# Changing a nanobody against 2-hydroxyacyl-CoA dehydratase

The target is 2-hydroxyacyl-CoA dehydratase from Gammaproteobacteria.

Target sequence: MRYNQVRDLVAWAADFHGRMARQFSDTAKEAESERLQMALDYLASEELRMKTGLEDALADDSEHQKVLNTWFDDASDFPQPPELERLAQYATYDSIDAAMNVSVEAHNALQRLYAYRAEKAAIPESADFFNALAEGHEAEVRRIVSQFEEFSDL

Starting nanobody, numbered sequentially along the chain: QVQLVESGGGLVQAGGSLRLSCAASGFTDSIYAMGWYRQAPGKEREFVAAINLIFGFTYYADSVKGRFTISRDNAKNTVYLQMNSLKPEDTAVYYCAVSRSSERYNEEKYDYWGQGTQVTVSS

Computed backbone of the complex, before any changes:
Amino acid sequence: MRYNQVRDLVAWAADFHGRMARQFSDTAKEAESERLQMALDYLASEELRMKTGLEDALADDSEHQKVLNTWFDDASDFPQPPELERLAQYATYDSIDAAMNVSVEAHNALQRLYAYRAEKAAIPESADFFNALAEGHEAEVRRIVSQFEEFSDL
Amino acid sequence: QVQLVESGGGLVQAGGSLRLSCAASGFTDSIYAMGWYRQAPGKEREFVAAINLIFGFTYYADSVKGRFTISRDNAKNTVYLQMNSLKPEDTAVYYCAVSRSSERYNEEKYDYWGQGTQVTVSS
Repeated sequence: MRYNQVRDLVAWAADFHGRMARQFSDTAKEAESERLQMALDYLASEELRMKTGLEDALADDSEHQKVLNTWFDDASDFPQPPELERLAQYATYDSIDAAMNVSVEAHNALQRLYAYRAEKAAIPESADFFNALAEGHEAEVRRIVSQFEEFSDL
Repeated sequence: QVQLVESGGGLVQAGGSLRLSCAASGFTDSIYAMGWYRQAPGKEREFVAAINLIFGFTYYADSVKGRFTISRDNAKNTVYLQMNSLKPEDTAVYYCAVSRSSERYNEEKYDYWGQGTQVTVSS
């Protein structure tokens, strides 16, 4: 994948979350158990909220315009786009553990991406922005793990 | 039962500070944003501040920028509004609100509202 400005990365990430939400939702429709269906619907809802949060940052009246207009120095500094695209292309989930593991893997990969971009940021506002994204994914992993413990107790 | 509980309002002299809090409970699905609105006597309710609960992005009305800071407790659905350098014009009932949609400034998209807490700033 090729990045020109920070806004292009954020737009790609929003689309990634939308694709993951669709995969979770579509799989939920075919789930054989209510527990699996509930787990997949939860994950789809969380992916949609992530997508929405990024789209809000992209809005024309957003306070993030300075960061979004920042250019990347080198696309080769992007460590993991092929892995994330592979996760988004196709998946069927036949167990709660499989669904959780894919979601955790995706959010951990995004956290690493954003942490790397925060480290390489040319201006402090960009570092703060990417650190906020990274922290959001760290929190999401904790939320998913905690919620799936509750699904197991059902 | 969905509940929003505000606290921290009160009487303070101009130039003083107050810290409001709002705890949300009873929600079965994820909350997208929490925010604060205020309404002075005889005026329309107006936006003060909001925070995205996914990434922690914050938004402020121009009238409070630099004086108010919204923050959250990552472990809970609780937000705080630190109000510094208070002016008599900040006197109002402050309402906490929750949105389950992405539209941060649109009052109609805030689905749930608290009872309000009075903030009074004396000269």

Every structure and binding change described here is a computational prediction, not an experimental observation.

## Round 1: S30->N

The binder's S30, in CDR1, hydrogen-bonds to target E46 and rests against target R49. With asparagine in its place, the design ranks about the same.

N30 still touches target R49, and its hydrogen bond goes to target S45. One small polar side chain seems to stand in for another, and the starting design is kept.

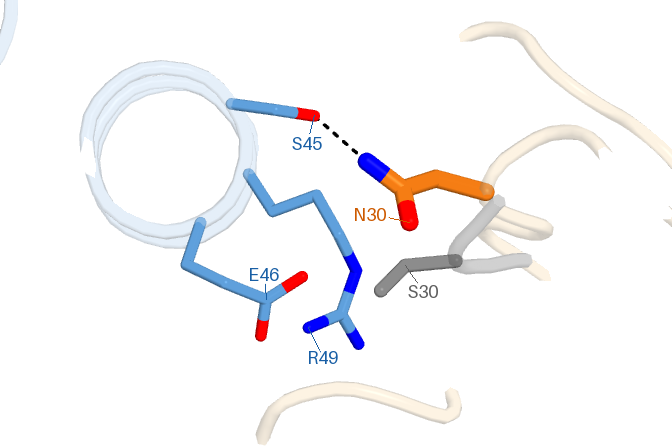
S30->N near target S45, E46 and R49, with the old side chain gray, the new one orange and target residues blue. Each close-up shows one of several predicted models, with close polar atoms joined by dashes; a bond that most other predictions lack is treated as absent in the text.

## Round 2: Y32->H/F57->G

In the binder, Y32 of CDR1 lies against target T52 and G53, while F57 of CDR2 meets target A57, H64, F129 and L133. Changing them to histidine and glycine is predicted to weaken binding greatly.

The model cannot place this variant reliably, so its contacts are unknown. Removing the phenyl ring plausibly leaves a hydrophobic patch uncovered, but either change could be responsible. Both are dropped.

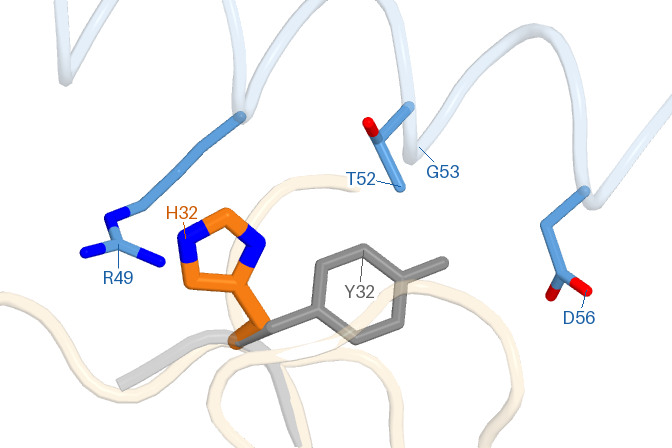
Y32->H near target R49, T52, G53 and D56, with the variant laid onto the earlier design's pose.

## Round 3: I54->H/D111->Q

The binder's I54, in CDR2, touches target R49 and M50, whereas its D111, in CDR3, has no lasting contact with the target. With histidine and glutamine at these positions, the nanobody is more likely to bind, by the model.

H54 keeps the isoleucine's contacts and adds a hydrogen bond to target E46, while Q111 remains uninvolved. Binder Y32 now reaches target R49, and binder R100 comes close to that same positive charge. Histidine may suit this spot because it offers both a flat surface and a polar group, although removing the charge at binder position 111 could also help. Both changes are carried forward.

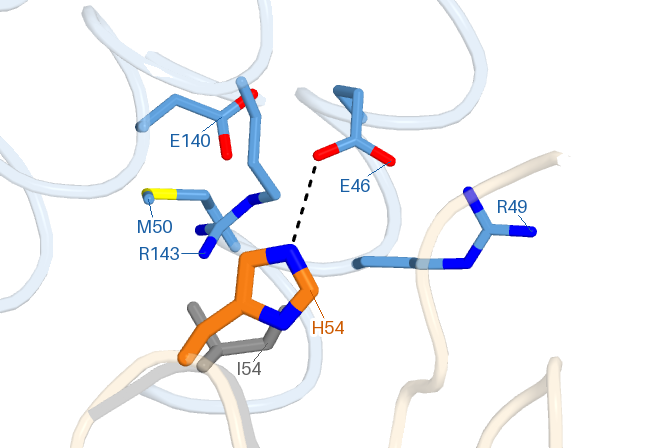
I54->H among target E46, R49, M50, E140 and R143.

## Round 4: R104->P

R104, in the binder's CDR3, leans on target D56 and forms salt bridges with it and with target D61. Proline here ranks better than the best design so far.

P104 gives up the salt bridges but stays against target D56, which gains a hydrogen bond from the backbone of binder E103. Binder F57 picks up target G53 and L54, while binder F55 leaves target G136. Proline restricts the backbone and may hold the loop in a shape worth more than the lost charge pairs. It is kept.

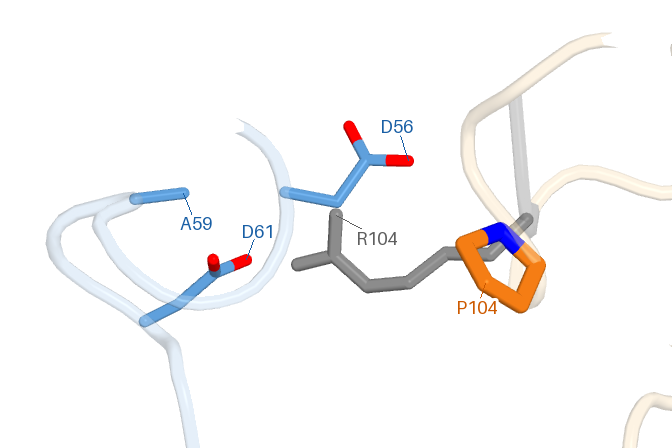
R104->P beside target D56, A59 and D61.

## Round 5: Y105->R

The binder's next CDR3 residue, Y105, makes no consistent contact with the target. Replacing it with arginine is predicted to strengthen binding by a large margin.

R105 forms a salt bridge with target D60. A long, positive side chain apparently lets an idle position engage this acidic loop. The variant becomes the best design so far.

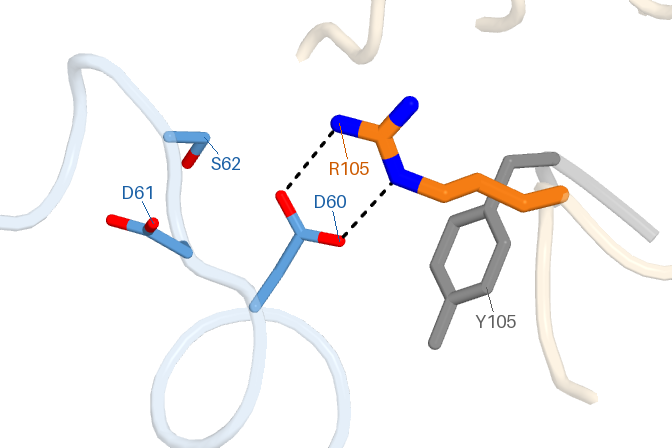
Y105->R beside target D60, D61 and S62.

## Round 6: N52->D

N52, in the binder's CDR2, only grazes target G53. The aspartate variant is far inferior by the score.

D52 holds no stable contact, and binder F57 loses touch with target G53 and L54. Since the side chain's shape hardly changes, its new charge or lost hydrogen-bond donor may unsettle CDR2. Asparagine stays.

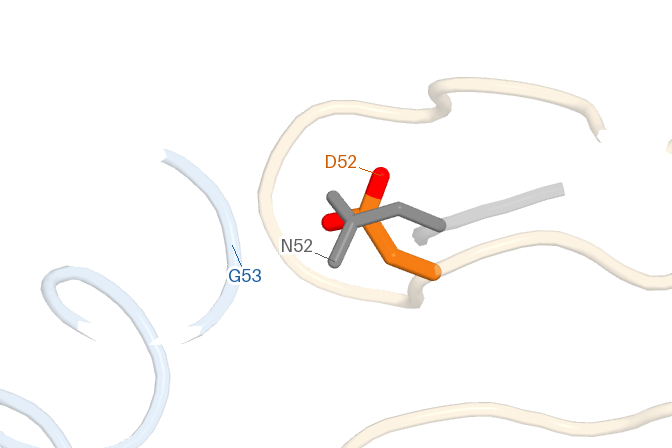
N52->D next to target G53.

## Round 7: R105->N

Binder R105, salt-bridged to target D60, is changed to asparagine. The result ranks far worse than the best design so far.

N105 scarcely reaches target D60. The backbone of binder R100 also loses a hydrogen bond to target R49, though binder S30 gains contact there. Asparagine and the original tyrosine are both neutral, which suggests that this position benefits from arginine's charge and reach. R105 is retained.

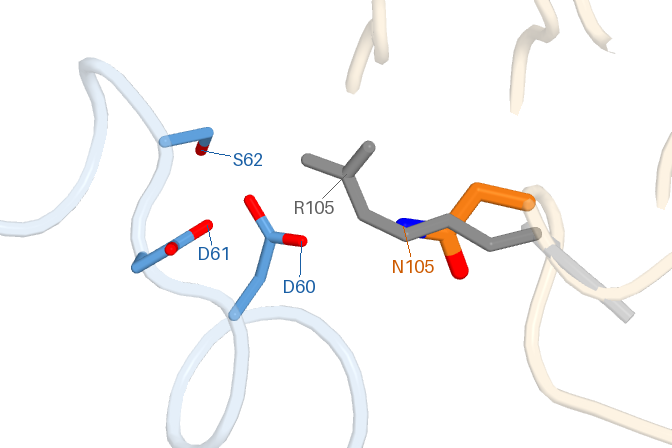
R105->N beside target D60, D61 and S62.

## Round 8: S30->R

In the best design so far, binder S30 hydrogen-bonds to target E46 and R143. By the model, an arginine here makes the nanobody much less likely to bind.

R30 forms salt bridges with target E46 and E140 but presses against the positively charged target R143. Binder H54 loses target M50, and the backbone bond from binder R100 to target R49 disappears. Bulk and repulsion probably outweigh the new bridges, which fits the earlier tolerance of a small, neutral asparagine. Serine remains.

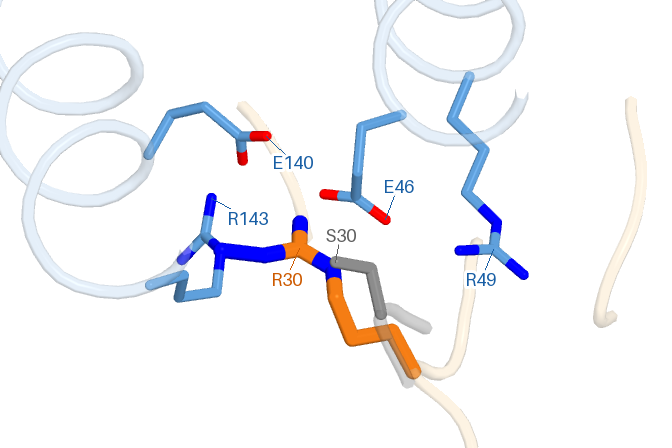
S30->R among target E46, R49, E140 and R143.

## Round 9: Y59->D/R105->K

Binder Y59, in CDR2, hydrogen-bonds to the backbone of target A57 and lies against target D60, the partner of binder R105. Substituting aspartate and lysine, respectively, is predicted to weaken binding sharply.

No dependable arrangement of the complex emerges. Lysine preserves the positive charge, so an aspartate facing target D60 is the likelier culprit, but the changes are not tested separately. Neither is kept.

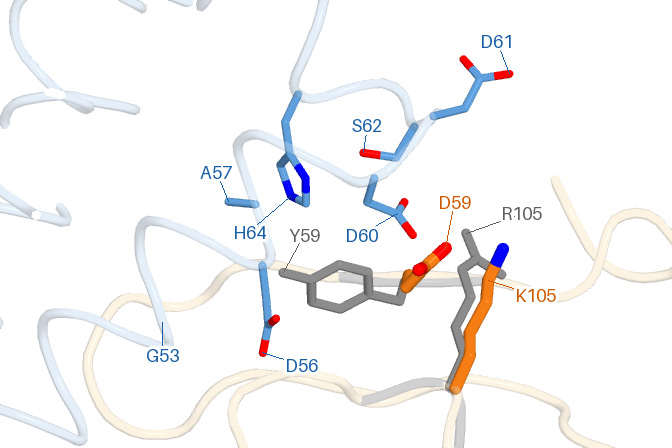
Y59->D/R105->K near target D56, A57, D60 and D61, with the variant laid onto the earlier design's pose.

## Round 10: Y32->H/S101->D

Binder Y32 now touches target T52 and G53 and hydrogen-bonds to target D56, while binder S101, in CDR3, just brushes target T52. With histidine and aspartate in their places, the design is inferior by the score.

H32 keeps target T52 and D56 but loses G53, and D101 finds no steady partner. Binder S102 gains target T52, while binder R100 loses its backbone bond to target R49. The smaller ring may cover the helix less well, or the added acid may be unwelcome near an acidic surface. The pair is discarded.

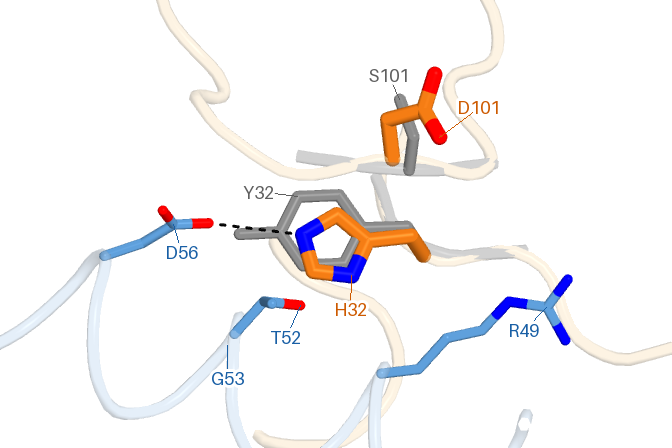
Y32->H/S101->D along target R49, T52, G53 and D56.

## Round 11: R100->K

Binder R100, in CDR3, makes a backbone hydrogen bond to target R49, with their positive charges close together. Lysine leaves predicted binding essentially unchanged.

K100 has the same bond and the same nearby like charge, as expected when the side chain stays positive and the bond comes from the main chain. The design keeps R100.

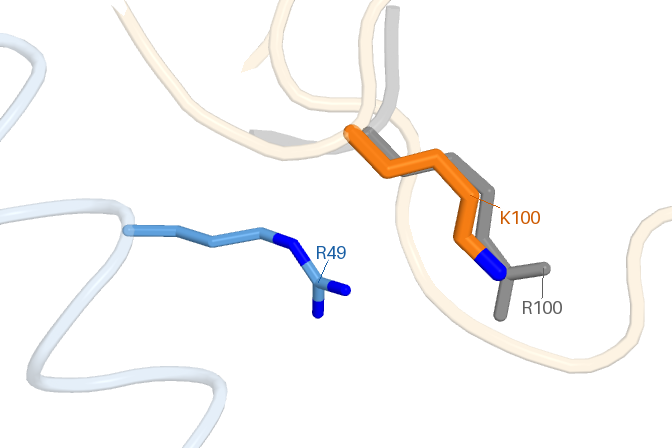
R100->K next to target R49.

## Round 12: Y32->F/F55->L

Binder Y32 contacts target T52, G53 and D56, and binder F55, in CDR2, nestles among target M50, L54, L133 and H137. The variant with phenylalanine at 32 and leucine at 55 ranks far worse.

F32 touches target R49, T52 and G53 but has no hydroxyl to bond with target D56. L55 keeps the hydrophobic partners and trades target H137 for G53. The missing hydrogen bond, the smaller side chain at 55, or both may explain the drop. Neither change goes forward.

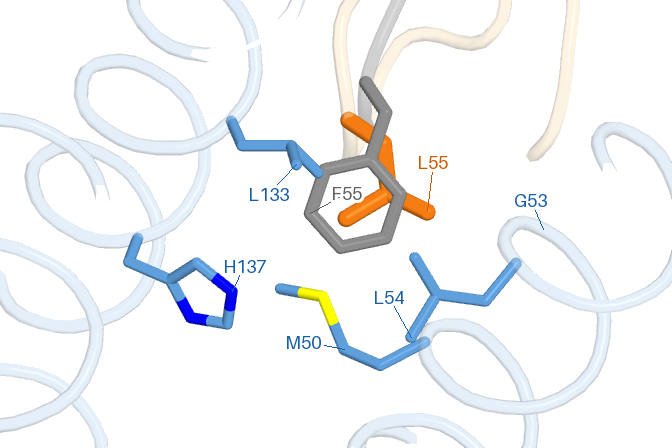
F55->L among target M50, G53, L54, L133 and H137.

## Round 13: N52->S/F57->Q

Binder N52 lightly touches target G53, while binder F57 spans target G53, L54, A57, H64 and F129. With serine and glutamine there, the nanobody is far less likely to bind, by the model.

Its placement is too uncertain to read contacts from. Polar glutamine is probably a poor match for this largely nonpolar patch, though serine may also disturb CDR2. Both are set aside.

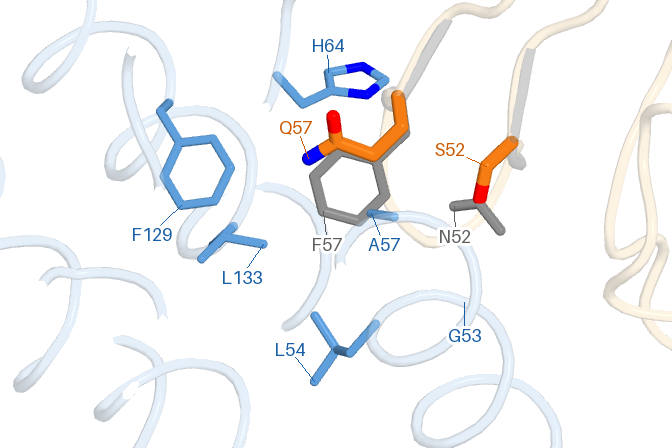
N52->S/F57->Q near target G53, L54, A57, H64 and F129, with the variant laid onto the earlier design's pose.

## Round 14: T58->S/P104->T

Binder T58, in CDR2, makes a backbone hydrogen bond to target H64, and binder P104 sits against target D56. Changing them to serine and threonine gives a design that is much inferior by the score.

S58 loses that bond and only skims target E63, while T104 adds hydrogen bonding to target D56. Among other shifts, binder Y32 leaves target T52 and G53 and replaces binder S30 as a partner of target E46. This rearrangement suggests that the nanobody sits differently, perhaps for lack of proline's stiffness, though neither change is isolated. T58 and P104 stay.

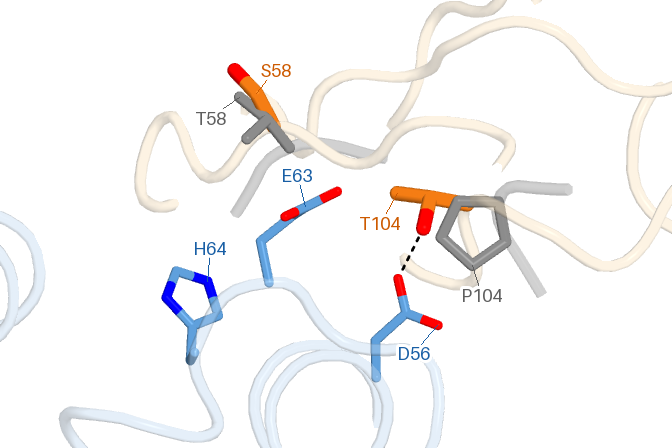
T58->S/P104->T near target D56, E63 and H64.

## Round 15: F57->I

Binder F57, which covers target G53, L54, A57, H64 and F129, is changed alone to isoleucine. This is predicted to weaken binding.

I57 retains only target A57 and H64. Binder K65 gains a salt bridge with target E63, and binder R105 a hydrogen bond to target S62, evidently without making up the loss. Being hydrophobic seems insufficient here without the breadth of a ring, and F57 is kept.

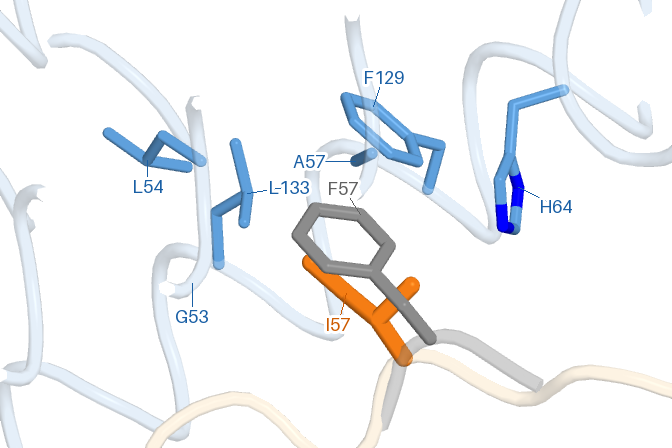
F57->I among target G53, L54, A57, H64, F129 and L133.

## Round 16: Y59->W

Binder Y59 bonds to the backbone of target A57 and rests on target D60. Tryptophan in its place ranks far worse.

W59 loses both interactions and lies against target D56. Binder K65 gains a salt bridge with target E63, but binder R100 loses its backbone bond to target R49. Tyrosine probably places its hydroxyl at a distance that neither tryptophan nor the earlier aspartate can match. Y59 remains.

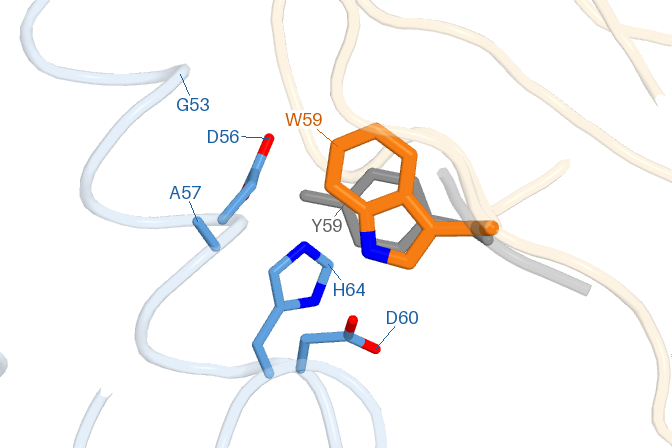
Y59->W near target G53, D56, A57, D60 and H64.

## The final design: I54->H/R104->P/Y105->R/D111->Q

The best design overall comes from round 5. It ranks far better than the starting nanobody, and the model is confident in its interface.

Final sequence: QVQLVESGGGLVQAGGSLRLSCAASGFTDSIYAMGWYRQAPGKEREFVAAINLHFGFTYYADSVKGRFTISRDNAKNTVYLQMNSLKPEDTAVYYCAVSRSSEPRNEEKYQYWGQGTQVTVSS

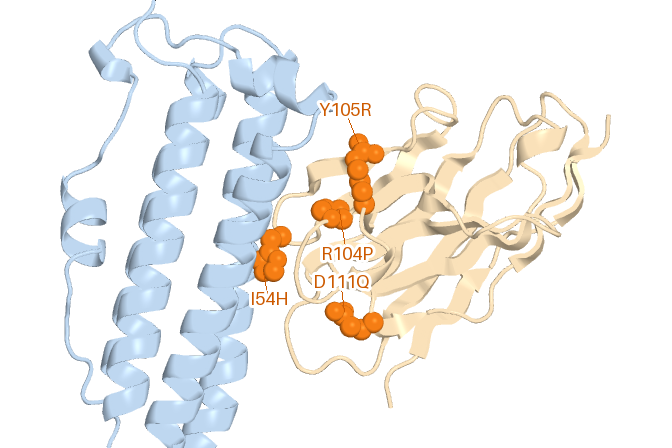
The whole final complex, with the target pale blue, the binder pale orange and the side chains that differ from the start as orange spheres.

## What this target wants from a binder

The predictions favor an aromatic core in CDR2, with binder F55 and F57 covering the helical surface around target M50, L54, A57, F129 and L133. The evidence is clearest at 57, where even isoleucine falls short. They also favor tyrosine at binder 59, bonded to the backbone of target A57, and probably at binder 32, bonded to target D56, though that position is only ever changed alongside another.

Around this core, the model prefers arginine at binder 105 to pair with target D60, and proline at binder 104 against target D56. Near target E46, it favors a small, neutral, polar residue at binder 30 and histidine at binder 54, whose gain cannot be separated from D111->Q. Binder position 100 accepts arginine or lysine.

The predictions argue against arginine at binder 30, beside target R143, against aspartate at binder 52, and against shrinking the aromatic core or enlarging binder Y59. Acids at binder 59 and 101 are also suspect, though seen only in paired changes. A new salt bridge appears to help when it leaves the rest of the interface in place.